The target was a ROK family protein from Actinomadura.

Target sequence: MADVTSEVRIVGAEGPDGLVLRTVGLAARGLPELRAEGLPPYLGDGWARVLGALARRLAATGEPPAELAPGVGIGFAEAADGALLPVPPLGRDTAEWRREVLLRLFPEARS

Starting minibinder: SRRSRFYVMFPVPADGEEQPAMFRFEADGDWTLDDAPVSIREEDGRLVVEIVLRLSSPDGPEVVRSTSRFRDAEELLRYAAR

Every structure and change in binding described here was predicted, not measured.

With V38→S/I40→K in the binder, predicted binding stayed about level. Both positions, on strand 4, gave up backbone hydrogen bonds, to the target's S6 and V4 respectively. The binder shifted, and its R5 replaced its Y7 as backbone partner of target G12, which perhaps compensated. The starting design remained the running best.

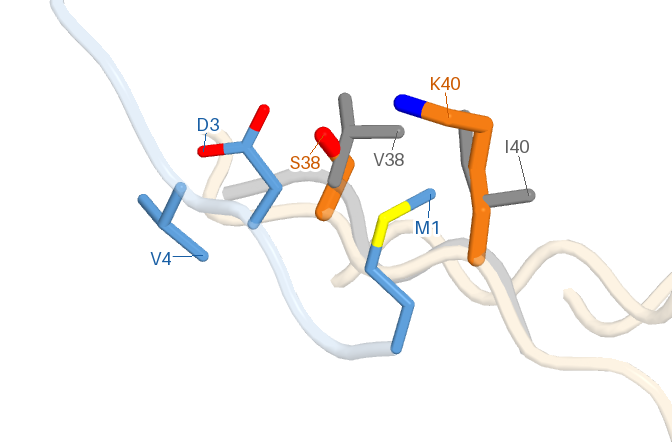
V38→S/I40→K near target M1, D3 and V4, with the old binder laid onto the new pose, old side chains gray, new ones orange and target residues blue. In every panel, a dashed line is a polar contact in that particular model; some don't hold up in repeat predictions, and the text doesn't count them.

For F10→K/D35→W/V38→S, the prediction was much weaker binding. The binder's D35, on strand 3, had formed a salt bridge with target R9, and its F10 lay near that arginine. Removing an acid while adding a lysine there may have been costly, but the variant could not be placed reliably.

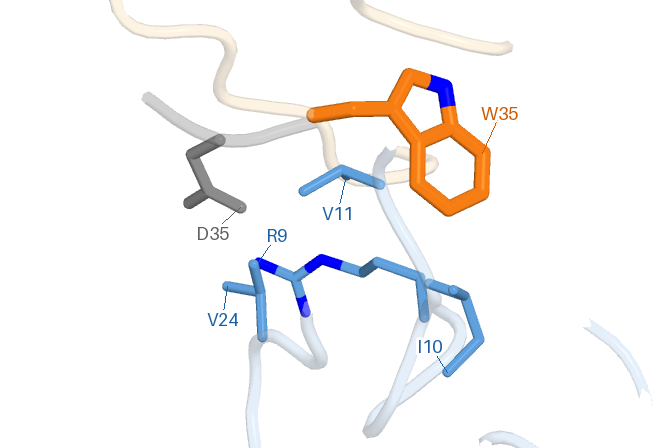
D35→W laid onto the earlier pose, beside target R9, V11 and V24.

Under Y7→S/V38→L/R41→L, the modelled interface became weaker. The binder's Y7, on strand 1, had rested against target G12 and L19, and its R41 against target D3. With no dependable pose, I could not assign the loss to any one swap.

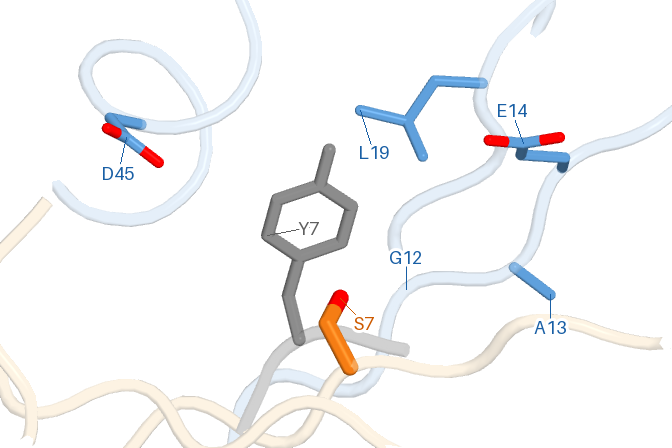
Y7→S among target G12, E14 and L19.

In models of the complex, the M9→A/P37→R variant bound less favorably than the running best, and its placement was uncertain. The binder's M9 had lain against target I10 and A48, a gap alanine is probably too short to fill. The new loop arginine may also have been repelled by target R9.

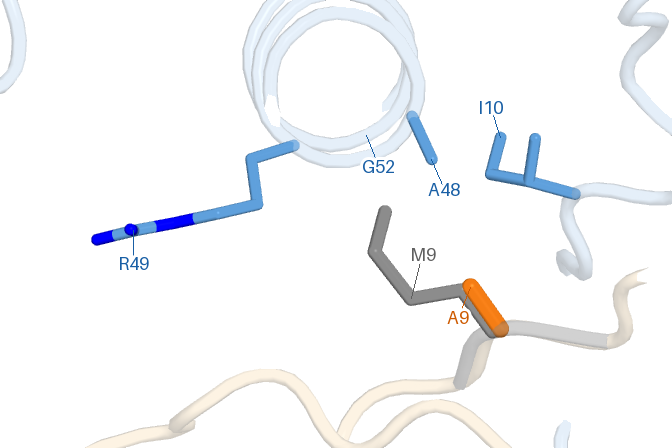
M9→A facing target I10, A48 and R49.

When Y7→H/P11→A/D34→Y was made, predicted binding went down. The binder's Y7 and D34 had made backbone hydrogen bonds to target G12 and R22, while its P11 only grazed the surface. Such bonds can survive a change of side chain, and no clear pose emerged to explain the loss.

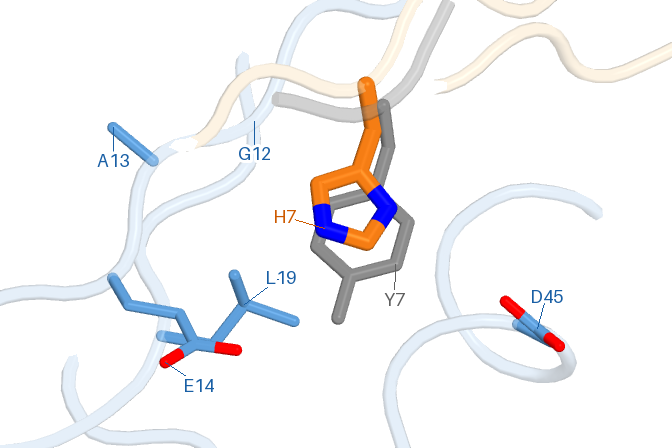
Y7→H near target G12, E14 and L19.

Next came D34→E/I40→L, with essentially no predicted effect on binding. Both swaps conserved the side chain's character, and the backbone hydrogen bonds to target R22 and V4 persisted.

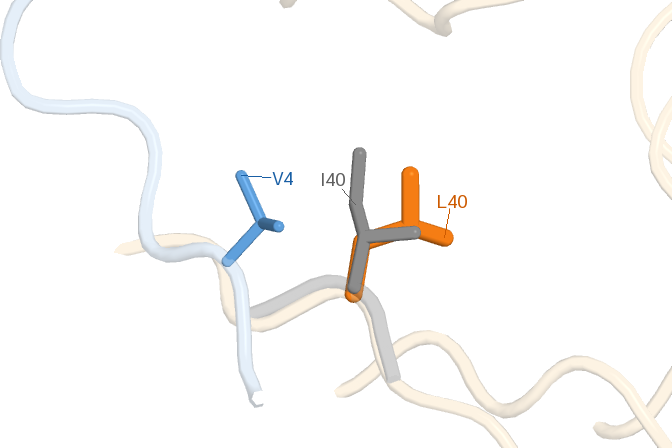
I40→L beside target V4.

Under E18→L/P37→E/E62→R, the computed interface grew neither stronger nor weaker. The leucine, on strand 2, settled against target R56, which the glutamate had only brushed, and binder V8 gained packing with target V11. Position 37 stayed marginal and position 62 made no lasting contact, so the extra packing brought no evident net gain.

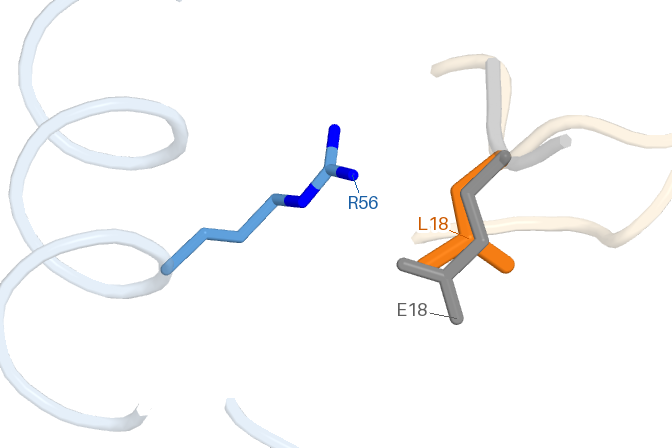
E18→L next to target R56.

In the calculations, Y7→I/M9→Y/A36→Y bound less favorably than the running best. All three original residues had made backbone hydrogen bonds, to target G12, I10 and R9 respectively. A rigid ring may fit poorly where flexible methionine had lain, though there was no trustworthy pose to check.

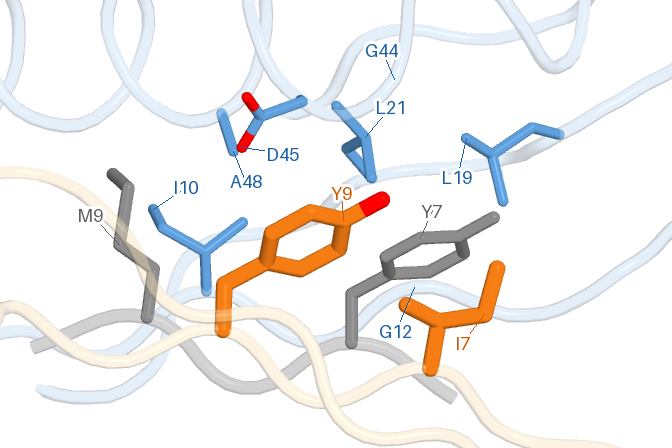
Y7→I/M9→Y among target I10, G12, L19 and A48.

With Y7→E/M9→R/A36→R, predicted binding fell sharply, and the binder found no convincing position. Two charges replaced side chains that had covered the target's L19, I10 and A48, and another arrived near its R9. Burying charge on a nonpolar patch is a plausible cause, as is repulsion between arginines.

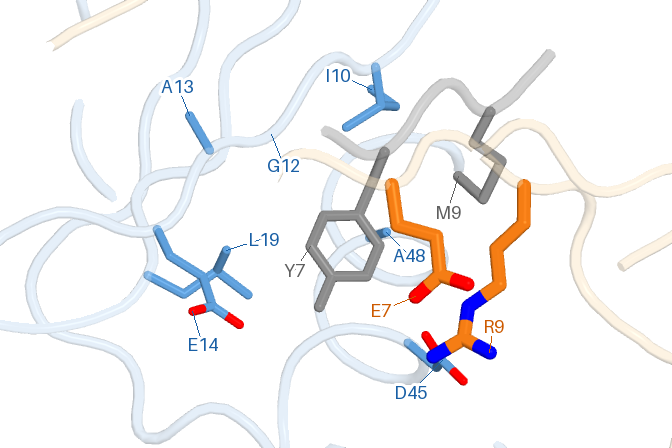
Y7→E/M9→R laid onto the earlier pose, near target I10, L19 and A48.

The prediction for P13→E/A36→T was little change in binding. Position 13 stayed clear of the target, and the threonine kept the loop's backbone bond to target R9. Binder D34 and D35 lost their bonds to target R22 and R9, and binder R82 approached the like-charged target R49. Those two bonds therefore seemed dispensable here.

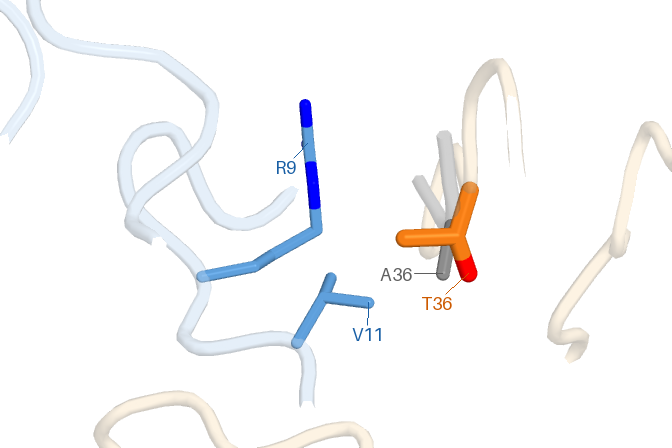
A36→T beside target R9 and V11.

Under F6→M/A36→L, the predicted interface weakened and the pose became uncertain. The binder's F6 had covered target A13, and its A36 had bonded through the backbone to target R9. Either losing the flat ring or crowding the loop could have been responsible.

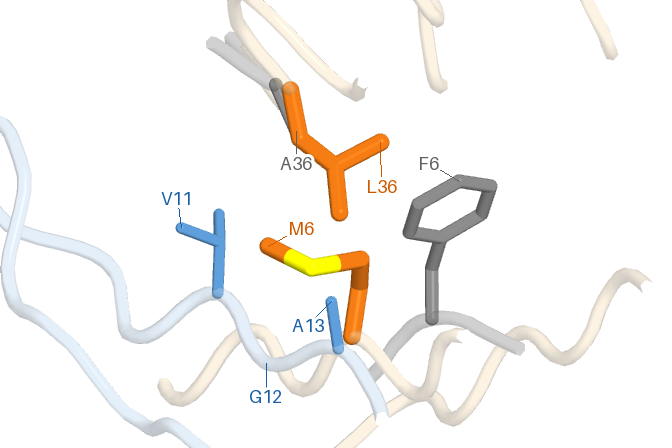
F6→M/A36→L laid onto the earlier pose, with target V11, G12 and A13.

The D34→L/V38→F variant was modelled to bind about as favorably as the running best. Leucine kept the bond to target R22, a backbone interaction that needed no acid. Phenylalanine traded backbone pairing with target S6 for packing against that serine and target R9, while binder A36 lost its hydrogen bond.

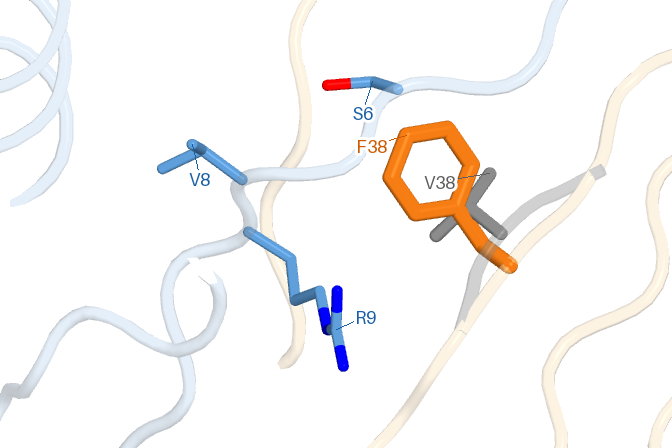
V38→F alongside target S6, V8 and R9.

When Y7→W/V8→F/R41→M was made, predicted binding went up. Tryptophan retained the tyrosine's contacts with target G12 and L19, reached the target's P41, G44 and D45, and hydrogen-bonded to its E14. Next door on strand 1, F8 packed against target V11, where valine had merely skimmed target I10. Binder D35 also gained contact with target V24, while position 41 let go of target D3 and binder A36 lost its bond to target R9. Greater burial along strand 1 probably helped, though neither ring was tested alone. This variant became the running best.

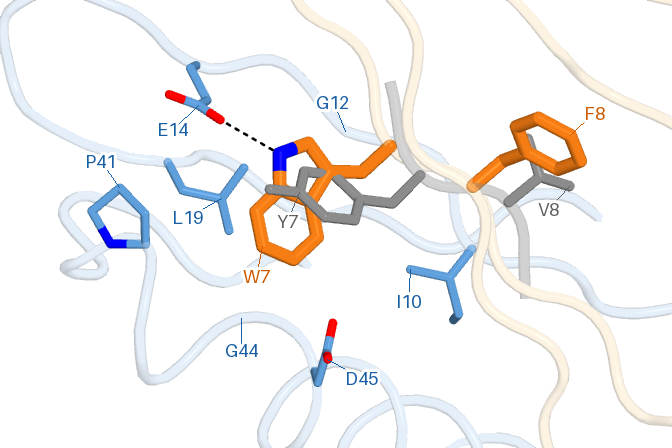
Y7→W/V8→F with target I10, G12, E14, L19 and D45.

On that background, P11→V/S39→T was predicted to enhance binding. Both sites remained peripheral: position 11 exchanged glancing contacts with target S6 and V8 for one with target R56, and position 39 still only brushed target D3. Binder M9, however, now reached target R49. Valine and threonine both suit β-strands, so better strand geometry is one possible explanation. Both swaps were carried forward.

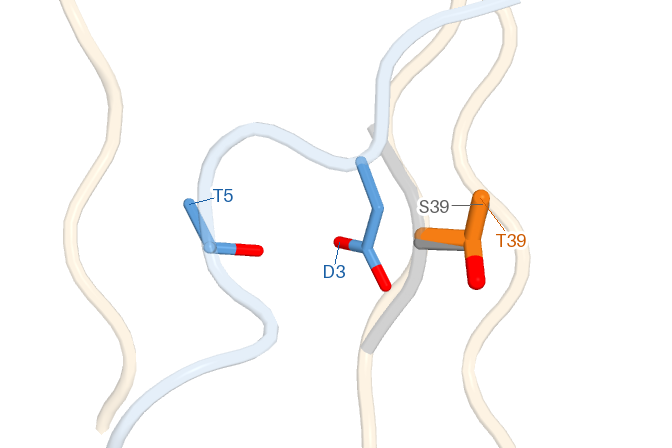
S39→T near target D3 and T5.

Under E18→W/D34→L, the modelled interface became far weaker, with no reliable pose. Binder E18 had no persistent contact, and leucine at 34 had earlier preserved the backbone bond to target R22. That cast suspicion on the tryptophan, but the background had changed, and the contacts offered no explanation.

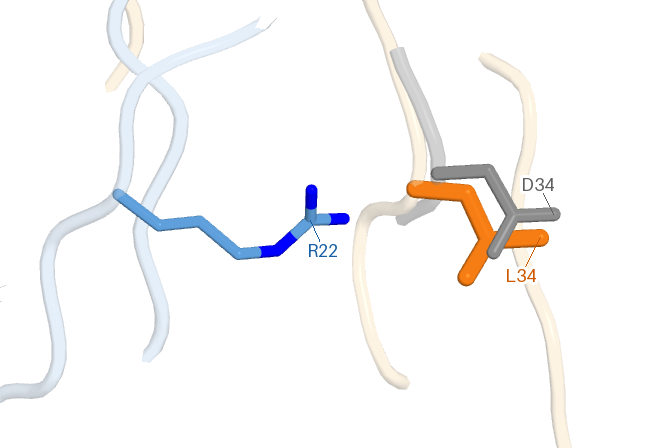
D34→L beside target R22.

In the computed complex, R5→Y/M41→Q bound much less favorably than the running best. The binder's R5 had held target E14 through both backbone pairing and a salt bridge. Tyrosine still hydrogen-bonded to that glutamate but paired its backbone with target G12, and binder W7 lost its bond to target E14 and its contact with target P41. Position 41 gave up only a faint touch on target M1, so I suspected the lost charge and altered strand pairing.

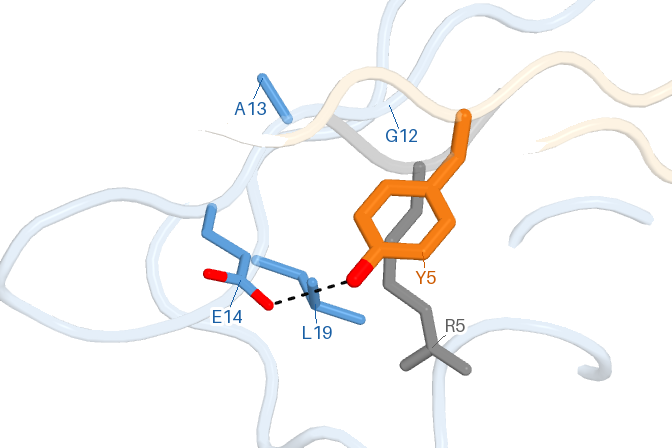
R5→Y near target G12, E14 and L19, with the old binder laid onto the new pose.

With R5→F/M9→S, predicted binding dropped steeply, and the binder could not be positioned with confidence. Phenylalanine offered no charge to target E14, and serine was small and polar where methionine had spanned target I10, A48 and R49. Either loss could have mattered.

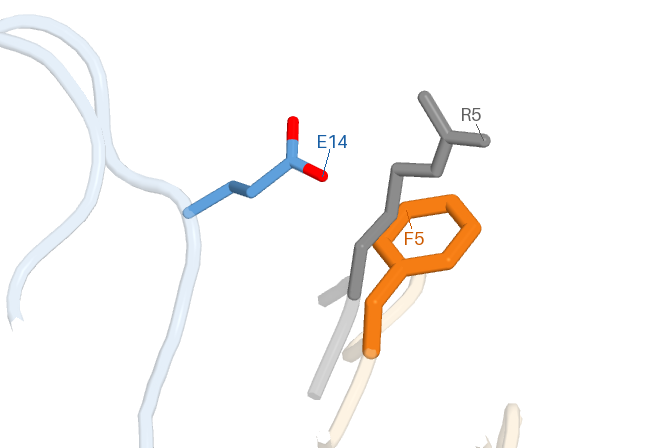
R5→F laid onto the earlier pose, beside target E14.

For W7→S/T67→V, the prediction was stronger binding. Serine shed all the tryptophan's side-chain contacts yet kept the backbone bond to target G12, and binder M22 gained packing against target A48. Position 67, on strand 6, had no regular contact before or after. The smaller residue may have let the sheet settle against the target's helix, or valine may have steadied the binder's fold. Serine at 7 had also appeared in the weaker Y7→S/V38→L/R41→L variant, which suggested that the accompanying swaps or the background mattered there. This variant became the running best.

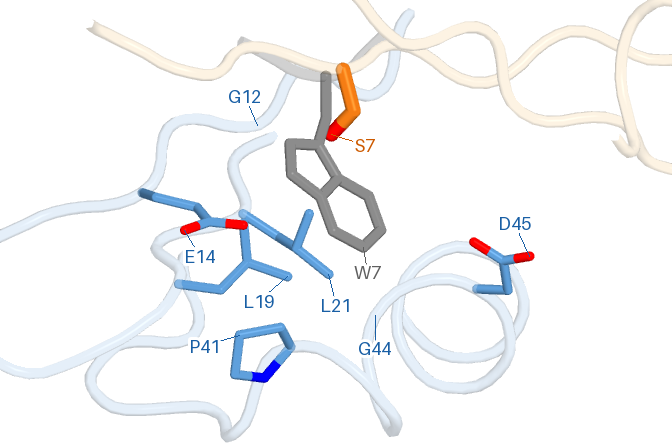
W7→S among target G12, E14, L19, P41 and D45.

Under F6→Y/F8→W, the predicted interface became much weaker and lacked a credible pose. The two phenylalanines had covered target A13 and V11. These small nonpolar sites may not accommodate an added hydroxyl or a larger ring, although the two effects were not separated.

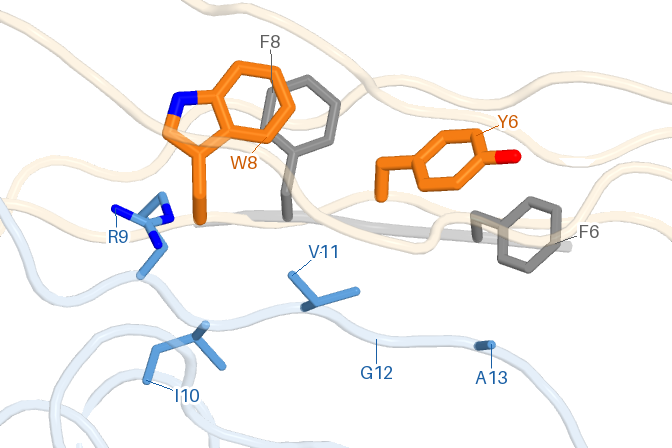
F6→Y/F8→W against the target strand from R9 to A13.

The best design overall came from the W7→S/T67→V variant. It differed from the start by Y7→S/V8→F/P11→V/S39→T/R41→M/T67→V and was predicted to bind far better, with a confidently modelled interface.

Final sequence: SRRSRFSFMFVVPADGEEQPAMFRFEADGDWTLDDAPVTIMEEDGRLVVEIVLRLSSPDGPEVVRSVSRFRDAEELLRYAAR

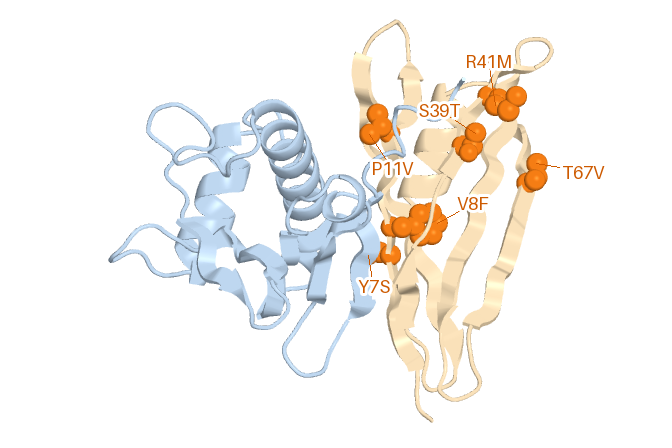
The whole final complex, with the target pale blue, the binder pale orange and side chains that differ from the start as orange spheres.

Taken together, the predictions favored a binder whose strand 1 paired with the target's strand, joining the backbones of binder positions 5, 7 and 9 to target E14, G12 and I10. They favored arginine at 5 beside target E14, phenylalanines at 6 and 8 over target A13 and V11, and a flexible, nonpolar methionine at 9 among target I10, A48 and R49. At 7, serine sufficed in the final background.

Around that core, binder P20 and M22 lay against the target's helix, and binder R24 formed a salt bridge with target D45. On strand 3, binder L33 covered target V11, positions 33 and 34 made backbone bonds to target R22, and binder D35 met target R9 and V24. Strand 4 tolerated several swaps and seemed to matter less.

The predictions argued against aromatic residues at 5, replacing the methionine at 9, altering the phenylalanine pair, and placing large side chains at 36. Each of those changes came with other swaps, so these were inferences from patterns across variants, not isolated effects.